# Matching a helical minibinder to a mixed nonpolar and charged surface

The surface considered here poses a mixed chemical problem. Nonpolar side chains and an exposed tyrosine form a greasy patch that rewards close packing, yet lysines and aspartates lie around it, and strand and loop backbone offers hydrogen bonds to polar partners. A binder must cover the first without burying charge, and answer the second without losing contact.

The target is a gamma-glutamylcyclotransferase family protein from a Planctomycetota bacterium, and the sequence may be one domain of it. The binder is a 65-residue helical minibinder. All structures and binding outcomes below are computed, not measured.

Target sequence: MNPNDPLLLFVYGTLKRGERNHPLLMDEKYLGDTGTSPDYLLVDLGPYPGMVEKPLEGFSVQGELFEIPYKLIIELDKIEDAPFLFNLELITLADGSKAFSYLYKQSIEGGRILSEGVWQS

Starting design: MDLEELIKRANEEVGGMTFEEIEELAKSEQGKELVEKVKRSGSDEAIREFIKFVNIFKKIRELKQ

Backbone model:
Amino acid sequence: MNPNDPLLLFVYGTLKRGERNHPLLMDEKYLGDTGTSPDYLLVDLGPYPGMVEKPLEGFSVQGELFEIPYKLIIELDKIEDAPFLFNLELITLADGSKAFSYLYKQSIEGGRILSEGVWQS
Amino acid sequence: MDLEELIKRANEEVGGMTFEEIEELAKSEQGKELVEKVKRSGSDEAIREFIKFVNIFKKIRELKQ
């Protein structure tokens, strides 16, 4: 694995264009809008959303795809309080390809499931 | 701290990586930037960033397997 090759990052919440943490991605290459395979739930948690795995029984979560350098994970982990609140994991996109994304790692009790698969502040 | 000391420290803190693998990371485009920050500042923060970079690479490699 070459450390100079970029990572693909799928974002669905506060890192999306127009959302409060997007400045962390301002210098990174936006690749377009896409969705996940139907294996996830998107949950409104109040100040931010969370995505969790729901294999075969989930929804497609809509979001944005970026190319990022490995070192950017240093800063993203801080914002996401990884690995406790969120953690970087490999996910499946609708076209079957893989991307990295921050999955929510706490209880979703009390959160609102966004069955349309879209979050915005 | 010189480069060899930085690599040895990262090797001690990040298990499952060889000295040679960490040296390759230190010489990569992104790694060089972090090493230069360590050389310029000598700060614990810069050292932690390099070690975090090594740990991130290990984690990503494991996730892709």

In the starting design, helix 4 of the binder supplies most of the interface. Its F53, I56, F57 and I60 lie over target residues M1, P3, L7, Y70, I74 and F100, while K52 pairs with D77 and K59 hydrogen-bonds to N87. Helix 3 adds E33, in a salt bridge with K71, and Q30. L25 and S28 rest against P3. This design is the first current lead; each variant below is compared with the lead of the moment.

## 1. F53Y/I60L

Both replacements are on helix 4. F53 lies against target residues Y70 and K71, and I60 touches M1, L7, Y70 and F100. Predicted binding is reduced, so the lead stays as it was. The new Y53 side chain hydrogen-bonds to the backbone of P3, and its own backbone bonds to Y70, but L60 keeps only M1 and F100. Losing nonpolar contact with L7 and Y70 is a possible reason, though the two replacements are not separated.

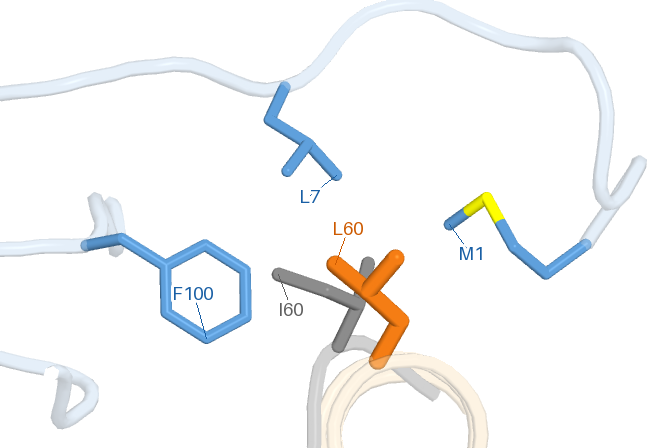
Close-up of I60L with target residues M1, L7 and F100 (old side chain gray, new one orange, target residues blue), the old binder laid onto the new pose. Here and below, any dashes link polar atoms that lie close in one sampled model; the text goes by what most predictions agree on, which may be fewer bonds.

## 2. E29N/K64Y

E29, on helix 3, hydrogen-bonds through its backbone to target residue N4. K64, near the end of helix 4, lies along M1 and F100. With both replaced, predicted binding is essentially unchanged, and the lead is kept. N29 retains the backbone bond and also touches N4, while Y64 extends its contact to L90. Elsewhere K52 loses its salt bridge with D77, and Q30 and K59 each lose a hydrogen bond. The added contact and the lost polar ones may roughly cancel.

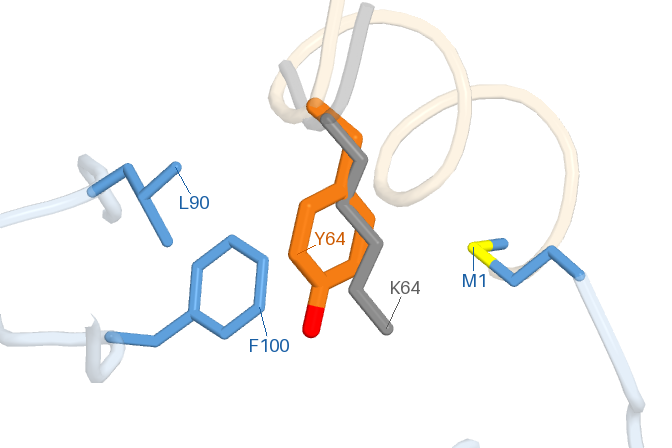
Close-up of K64Y with target residues M1, L90 and F100.

## 3. Q30I/R48W

Q30, on helix 3, hydrogen-bonds through its side chain to the backbone of target residues P3, Y70 and K71, and lies against P69 and K71. R48, on helix 4, makes no lasting contact with the target. The pair is predicted to improve binding, and both replacements are carried forward. The binder settles into a somewhat different position: I30 now rests on Y70 and W48 covers A82 and P83, while the E33 salt bridge with K71 disappears. The likely gain is nonpolar surface meeting nonpolar surface, which seems to outweigh the lost polar contacts; how much each replacement contributes is unknown.

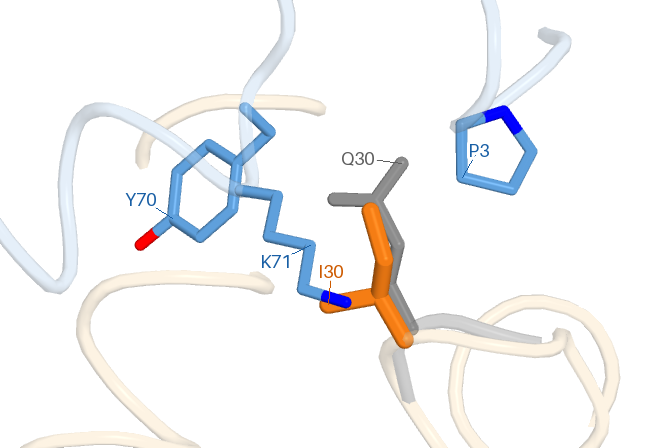
Close-up of Q30I with target residues P3, Y70 and K71, the old binder laid onto the new pose.

## 4. K52H/I56Y

In the current lead, K52 forms a salt bridge with target residue D77, and I56, one helical turn further along helix 4, sits against Y70 and F100. Replacing both is predicted to be severely damaging, and neither is kept. The model finds no reliable placement for this variant, so its contacts cannot be read. Tyrosine is bulkier and more polar than isoleucine, and a poor fit at position 56 is one plausible cause.

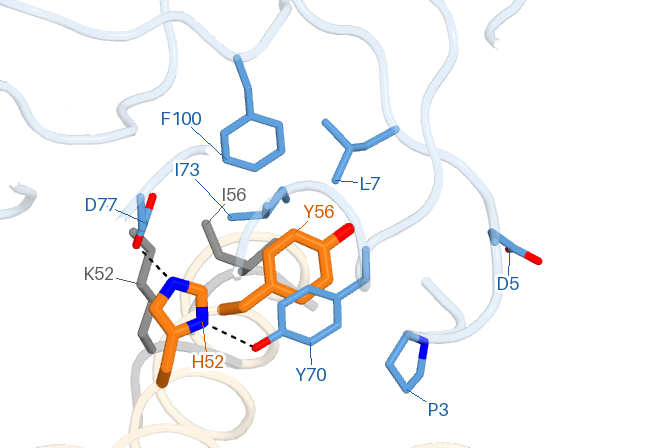
Close-up of I56Y and K52H with target residues P3, D5, L7, Y70, I73, D77 and F100.

## 5. S28I/I60V

S28, in the loop before helix 3, touches target residue P3; I60 on helix 4 touches L7 and F100. Predicted binding falls sharply with this variant, and the lead stands. Yet I28 still meets P3, and V60 keeps both of its partners and adds M1. The visible losses are W48's contact with P83 and F53's with P3. These contacts do not explain so large a drop.

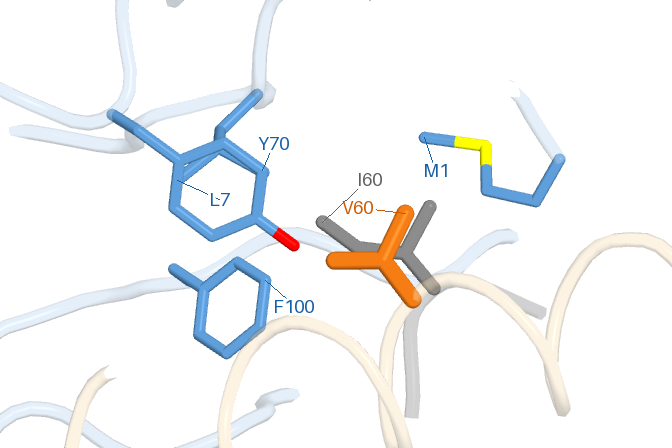
Close-up of I60V with target residues M1, L7, Y70 and F100.

## 6. F53E/F57Y/K59H

Three helix 4 residues change together. F53 covers target residues P3 and Y70, F57 reaches M1, N2, P3 and Y70, and K59 lies along F100. The combination is predicted to impair binding severely and is dropped. No dependable arrangement emerges for the variant. The simplest inference concerns E53, which would put a negative charge where an aromatic ring had nonpolar partners, although the other two replacements may share the blame.

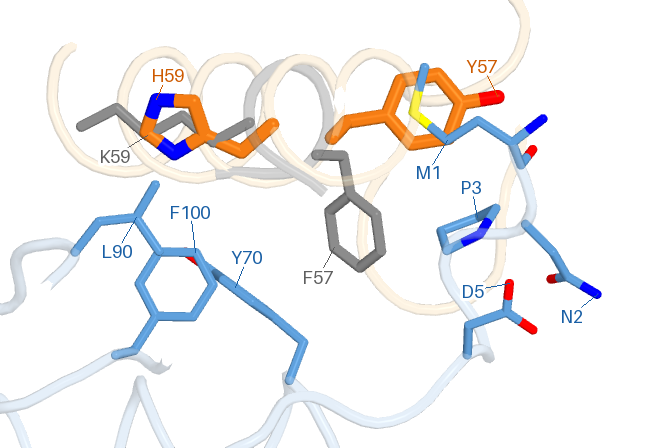
Close-up of F57Y and K59H with target residues M1, N2, P3, D5, Y70, L90 and F100, the variant laid onto the earlier design's pose.

## 7. L25A/E49H/R61K

L25, on helix 2, fills space against target residues M1 and P3. On helix 4, E49 only grazes Y70, and R61 lies against M1. Predicted binding is reduced, and the lead is retained. A25 and K61 hold no lasting contact, H49 just reaches I74, and the binder shifts, costing S28, I56 and F57 some of their contacts. Alanine has much less nonpolar bulk than leucine, which probably contributes.

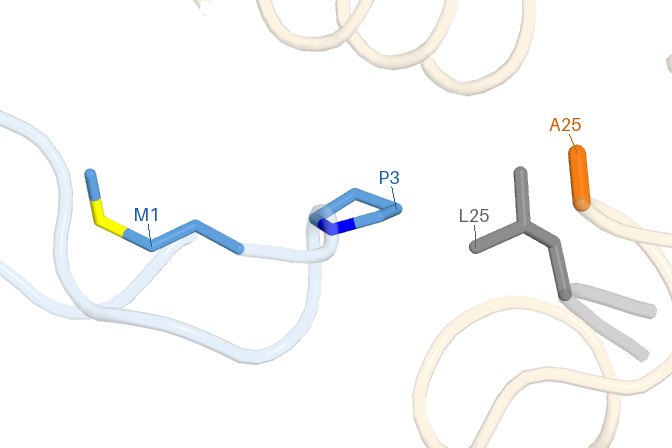
Close-up of L25A with target residues M1 and P3.

## 8. I30F/E49R/F53L

I30 on helix 3 rests on target residue Y70, E49 on helix 4 makes only a slight contact with the same tyrosine, and F53 covers P3 and Y70. This variant is predicted to be strongly damaging, and nothing from it is kept. On paper it gains: F30 spreads over P3, Y70, K71 and I74, and R49 forms a salt bridge with D77. L53, however, keeps only Y70. Loss of the aromatic ring at 53 may matter, but the contacts do not account for the size of the fall.

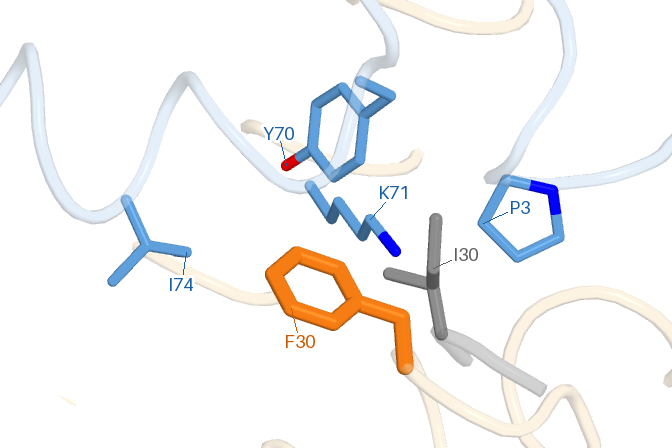
Close-up of I30F with target residues P3, Y70, K71 and I74.

## 9. I30K/R61M

The same I30, resting on target residue Y70, now becomes lysine, while R61 on helix 4, which lies against M1, becomes methionine. Predicted binding is much reduced, and the lead does not change. The model gives no trustworthy placement for either new side chain. K30 would exchange a nonpolar contact for a positive charge in the neighborhood of the target's own K71, so repulsion is a reasonable suspicion.

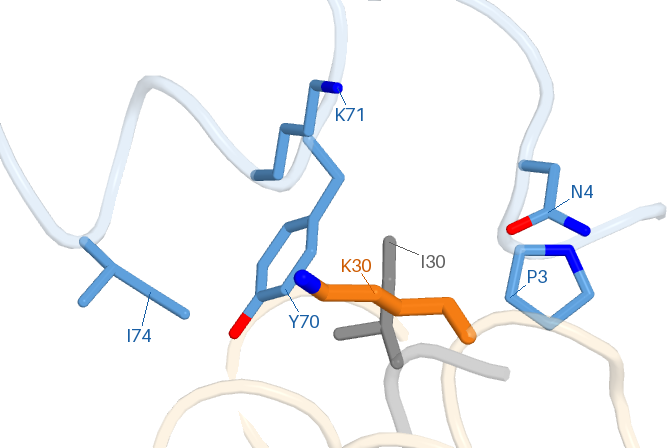
Close-up of I30K with target residues P3, N4, Y70, K71 and I74.

## 10. E49K/F57M

E49 still only skims target residue Y70, and F57, two turns further along helix 4, touches M1, N2, P3 and Y70. Together the replacements are predicted to be advantageous, and both join the current lead. K49 makes no more contact than E49 did, and M57 keeps P3 and Y70 but gives up M1 and N2. I56 gains L88, while F53 loses P3. One likely factor is charge: E49 lies near the target's E75 in the starting design, and lysine removes that like-charge pairing.

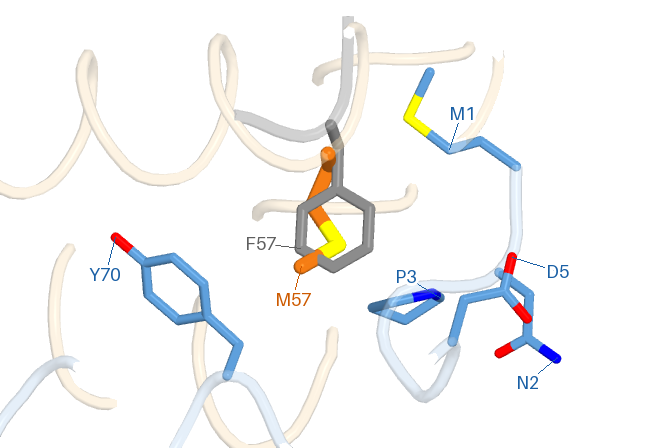
Close-up of F57M with target residues M1, N2, P3, D5 and Y70.

## 11. L25Y/S28V

L25 on helix 2 again lies against target residues M1 and P3, and S28 in the following loop touches P3. Changing both is predicted to be highly damaging, so the lead keeps its leucine and serine. The variant has no clear bound arrangement. Tyrosine is larger and more polar than leucine and may not fit the space beside M1 and P3, but the valine cannot be excluded as a cause.

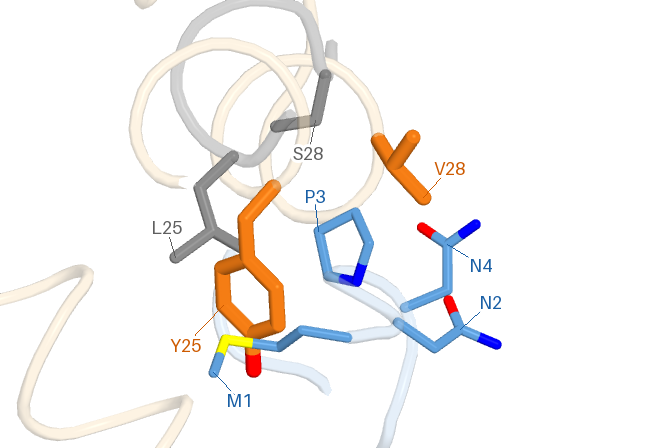
Close-up of L25Y and S28V with target residues M1, N2, P3 and N4, the variant laid onto the earlier design's pose.

## 12. K52F/M57W/R61Y

All three positions are on helix 4. K52 now has a salt bridge with target residue D77, a hydrogen bond to N87 and contact with L88; M57 touches P3 and Y70; R61 lies against M1. Predicted binding drops steeply when aromatic residues take their places, and the lead is unchanged. The new contacts cannot be resolved. Phenylalanine's side chain can neither pair with D77 nor hydrogen-bond to N87, which offers a partial explanation.

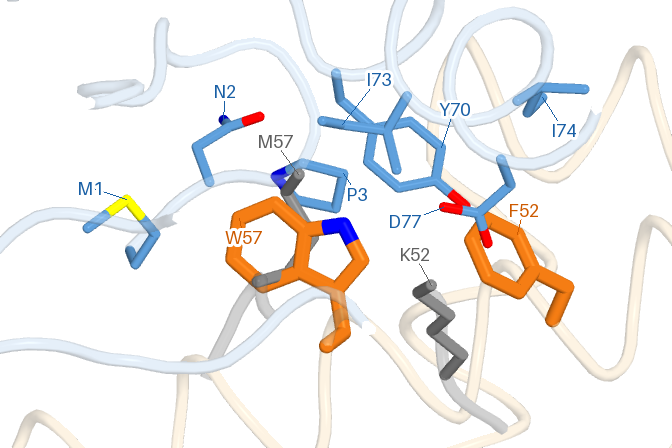
Close-up of M57W and K52F with target residues M1, N2, P3, Y70, I73, I74 and D77.

## 13. W48M/K52Y/R61L

W48 covers target residue P83, K52 serves D77, N87 and L88, and R61 meets M1, all from helix 4. The variant is predicted to impair binding badly and is set aside. Y52 does hydrogen-bond to D77 and touch I73, and L61 holds on to M1. M48, by contrast, has no stable partner, and F53 loses its backbone hydrogen bond to Y70. Loss of the broad aromatic surface at 48 is a likely contributor.

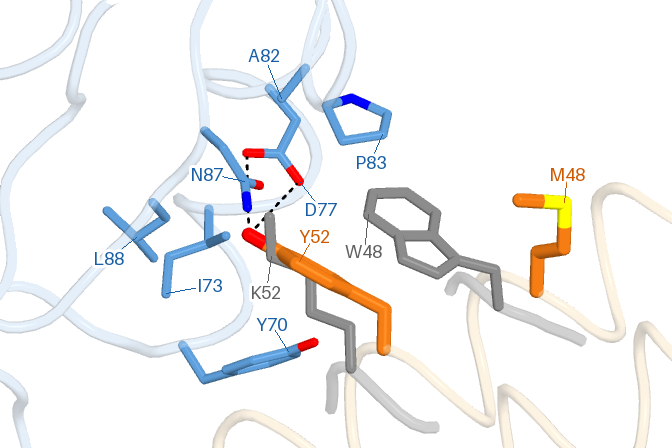
Close-up of K52Y and W48M with target residues Y70, I73, D77, A82, P83, N87 and L88.

## 14. K52F/F53Y

These neighbors on helix 4 do different work: K52 serves target residues D77, N87 and L88, while F53 lies against Y70 and hydrogen-bonds to it through its backbone. Replacing them together is predicted to be very damaging, and the lead holds. Again no firm set of contacts can be described. The loss of lysine's polar and charged interactions is the plainest inference, with the part played by Y53 left open.

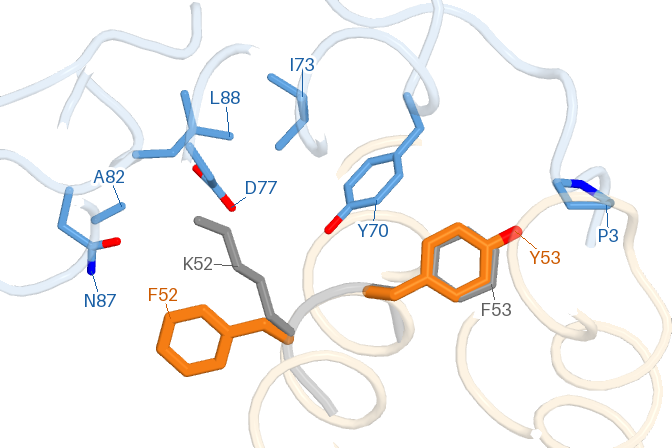
Close-up of K52F and F53Y with target residues P3, Y70, I73, D77, A82, N87 and L88, the variant laid onto the earlier design's pose.

## 15. I30Y/K52F/I56Y

I30 on helix 3 touches target residues Y70 and K71. On helix 4, K52 keeps its contacts with D77, N87 and L88, and I56 lies among Y70, L88 and F100. Predicted binding is greatly reduced, and none of the three is adopted. The variant's interface is too uncertain to describe. Two compact isoleucines give way to larger, more polar tyrosines, which could disturb the packing around Y70.

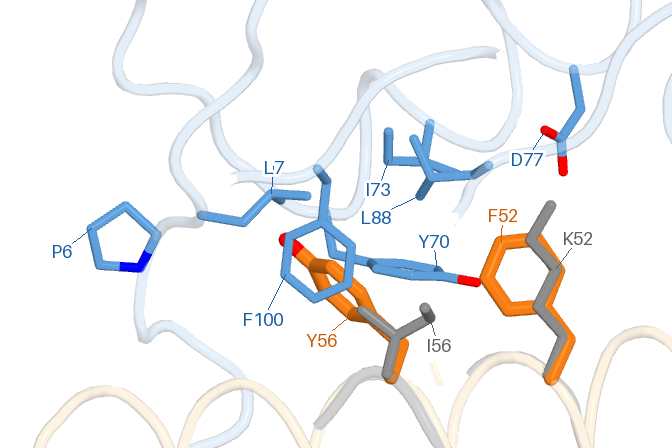
Close-up of I56Y and K52F with target residues P6, L7, Y70, I73, D77, L88 and F100, the variant laid onto the earlier design's pose.

## 16. K49R/K52Q/I60Q

K49 scarcely meets target residue Y70, K52 has its salt bridge with D77 as well as contacts with N87 and L88, and I60 touches L7 and F100. With all three replaced, predicted binding is improved, and the variant becomes the current lead. R49 lies along K78, and Q52 gives up D77 and L88 but keeps the hydrogen bond to N87. The side chain of Q60 bonds to the backbone of P6 while still touching L7. That new polar contact is a plausible source of the gain, though the three effects are not isolated.

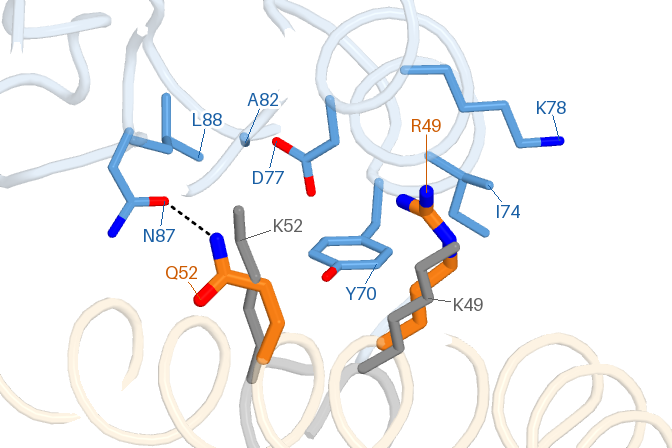
Close-up of K52Q and K49R with target residues Y70, I74, D77, K78, A82, N87 and L88.

## 17. W48I/Q60L

W48 now spans target residues D77, A82 and P83, and Q60 hydrogen-bonds to the backbone of P6 and touches L7. Replacing both is predicted to be severely damaging, and the lead remains. I48 reaches only F84. L60 touches M1, L7 and F100 but cannot make the side-chain bond to P6. R49 even gains a salt bridge with D77. The likely cost is the loss of what tryptophan and glutamine each provided, in proportions this variant cannot reveal.

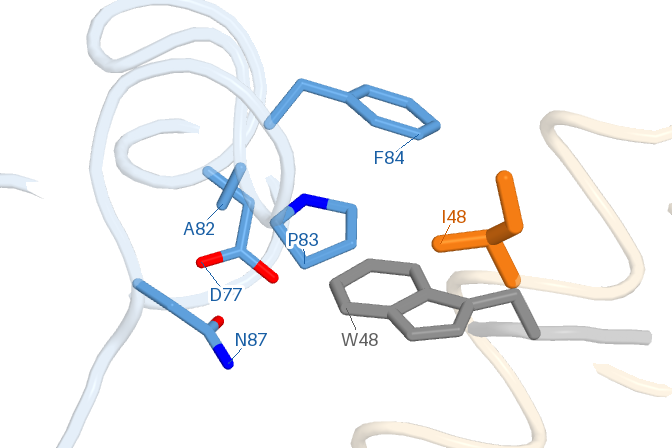
Close-up of W48I with target residues D77, A82, P83, F84 and N87.

## 18. E33W/Q60E/R61Y

E33, on helix 3, holds a salt bridge with target residue K71. On helix 4, Q60 bonds to the backbone of P6 and touches L7, and R61 lies against M1. Predicted binding is reduced, and all three original residues stay. W33 moves to I74, E60 keeps L7 but not the bond to P6, and Y61 still meets M1; Q52 also loses N87. Neutral tryptophan cannot replace the charge pairing with K71, a probable part of the loss.

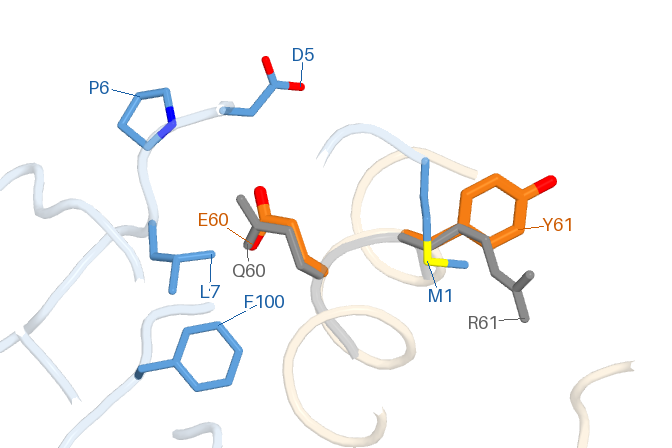
Close-up of Q60E and R61Y with target residues M1, D5, P6, L7 and F100.

## The final design

The overall best design is the lead from variant 16. It carries Q30I, R48W, E49R, K52Q, F57M and I60Q relative to the start, and its predicted binding is far better.

Final design: MDLEELIKRANEEVGGMTFEEIEELAKSEIGKELVEKVKRSGSDEAIWRFIQFVNIMKKQRELKQ

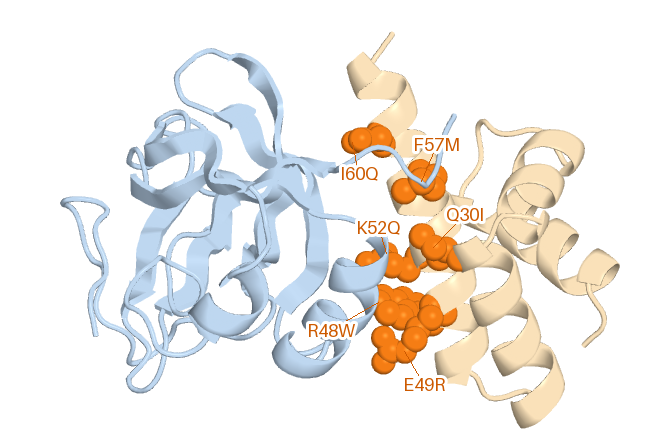
The whole final complex, with the target in pale blue, the binder in pale orange and the side chains that differ from the start as orange spheres.

## What this target wants from a binder

The predictions favor a nonpolar core on helix 4. F53 and I56 lie over Y70, with I56 also reaching L88 and F100, and M57 covers M1, P3 and Y70. No replacement tried at 53 or 56 is predicted to help. At 57, methionine is favored in company with E49K, whereas tyrosine and tryptophan appear only in damaging combinations. I30 and L25 extend this core; larger aromatics at either position, lysine at 30 and alanine at 25 all occur in variants predicted to be worse.

At 48, tryptophan suits the A82 and P83 surface, and methionine and isoleucine fare poorly alongside other changes. At the polar edge, glutamine is favored at 52, facing N87, and at 60, facing the backbone of P6. Aromatic residues at 52, and leucine or glutamate at 60, are best avoided. E33 is worth keeping opposite K71, and K64 pairs with D5 in the final model, although the variant with tyrosine there is predicted to bind equally well.

A positive charge at 49 appears in both later improvements, but also in one strongly damaging combination, so its value depends on its companions or remains unproven. R61 is best left alone: every variant that changes it is predicted to be worse, always with other replacements present. Most of these lessons come from grouped changes, and single replacements would be needed to test them.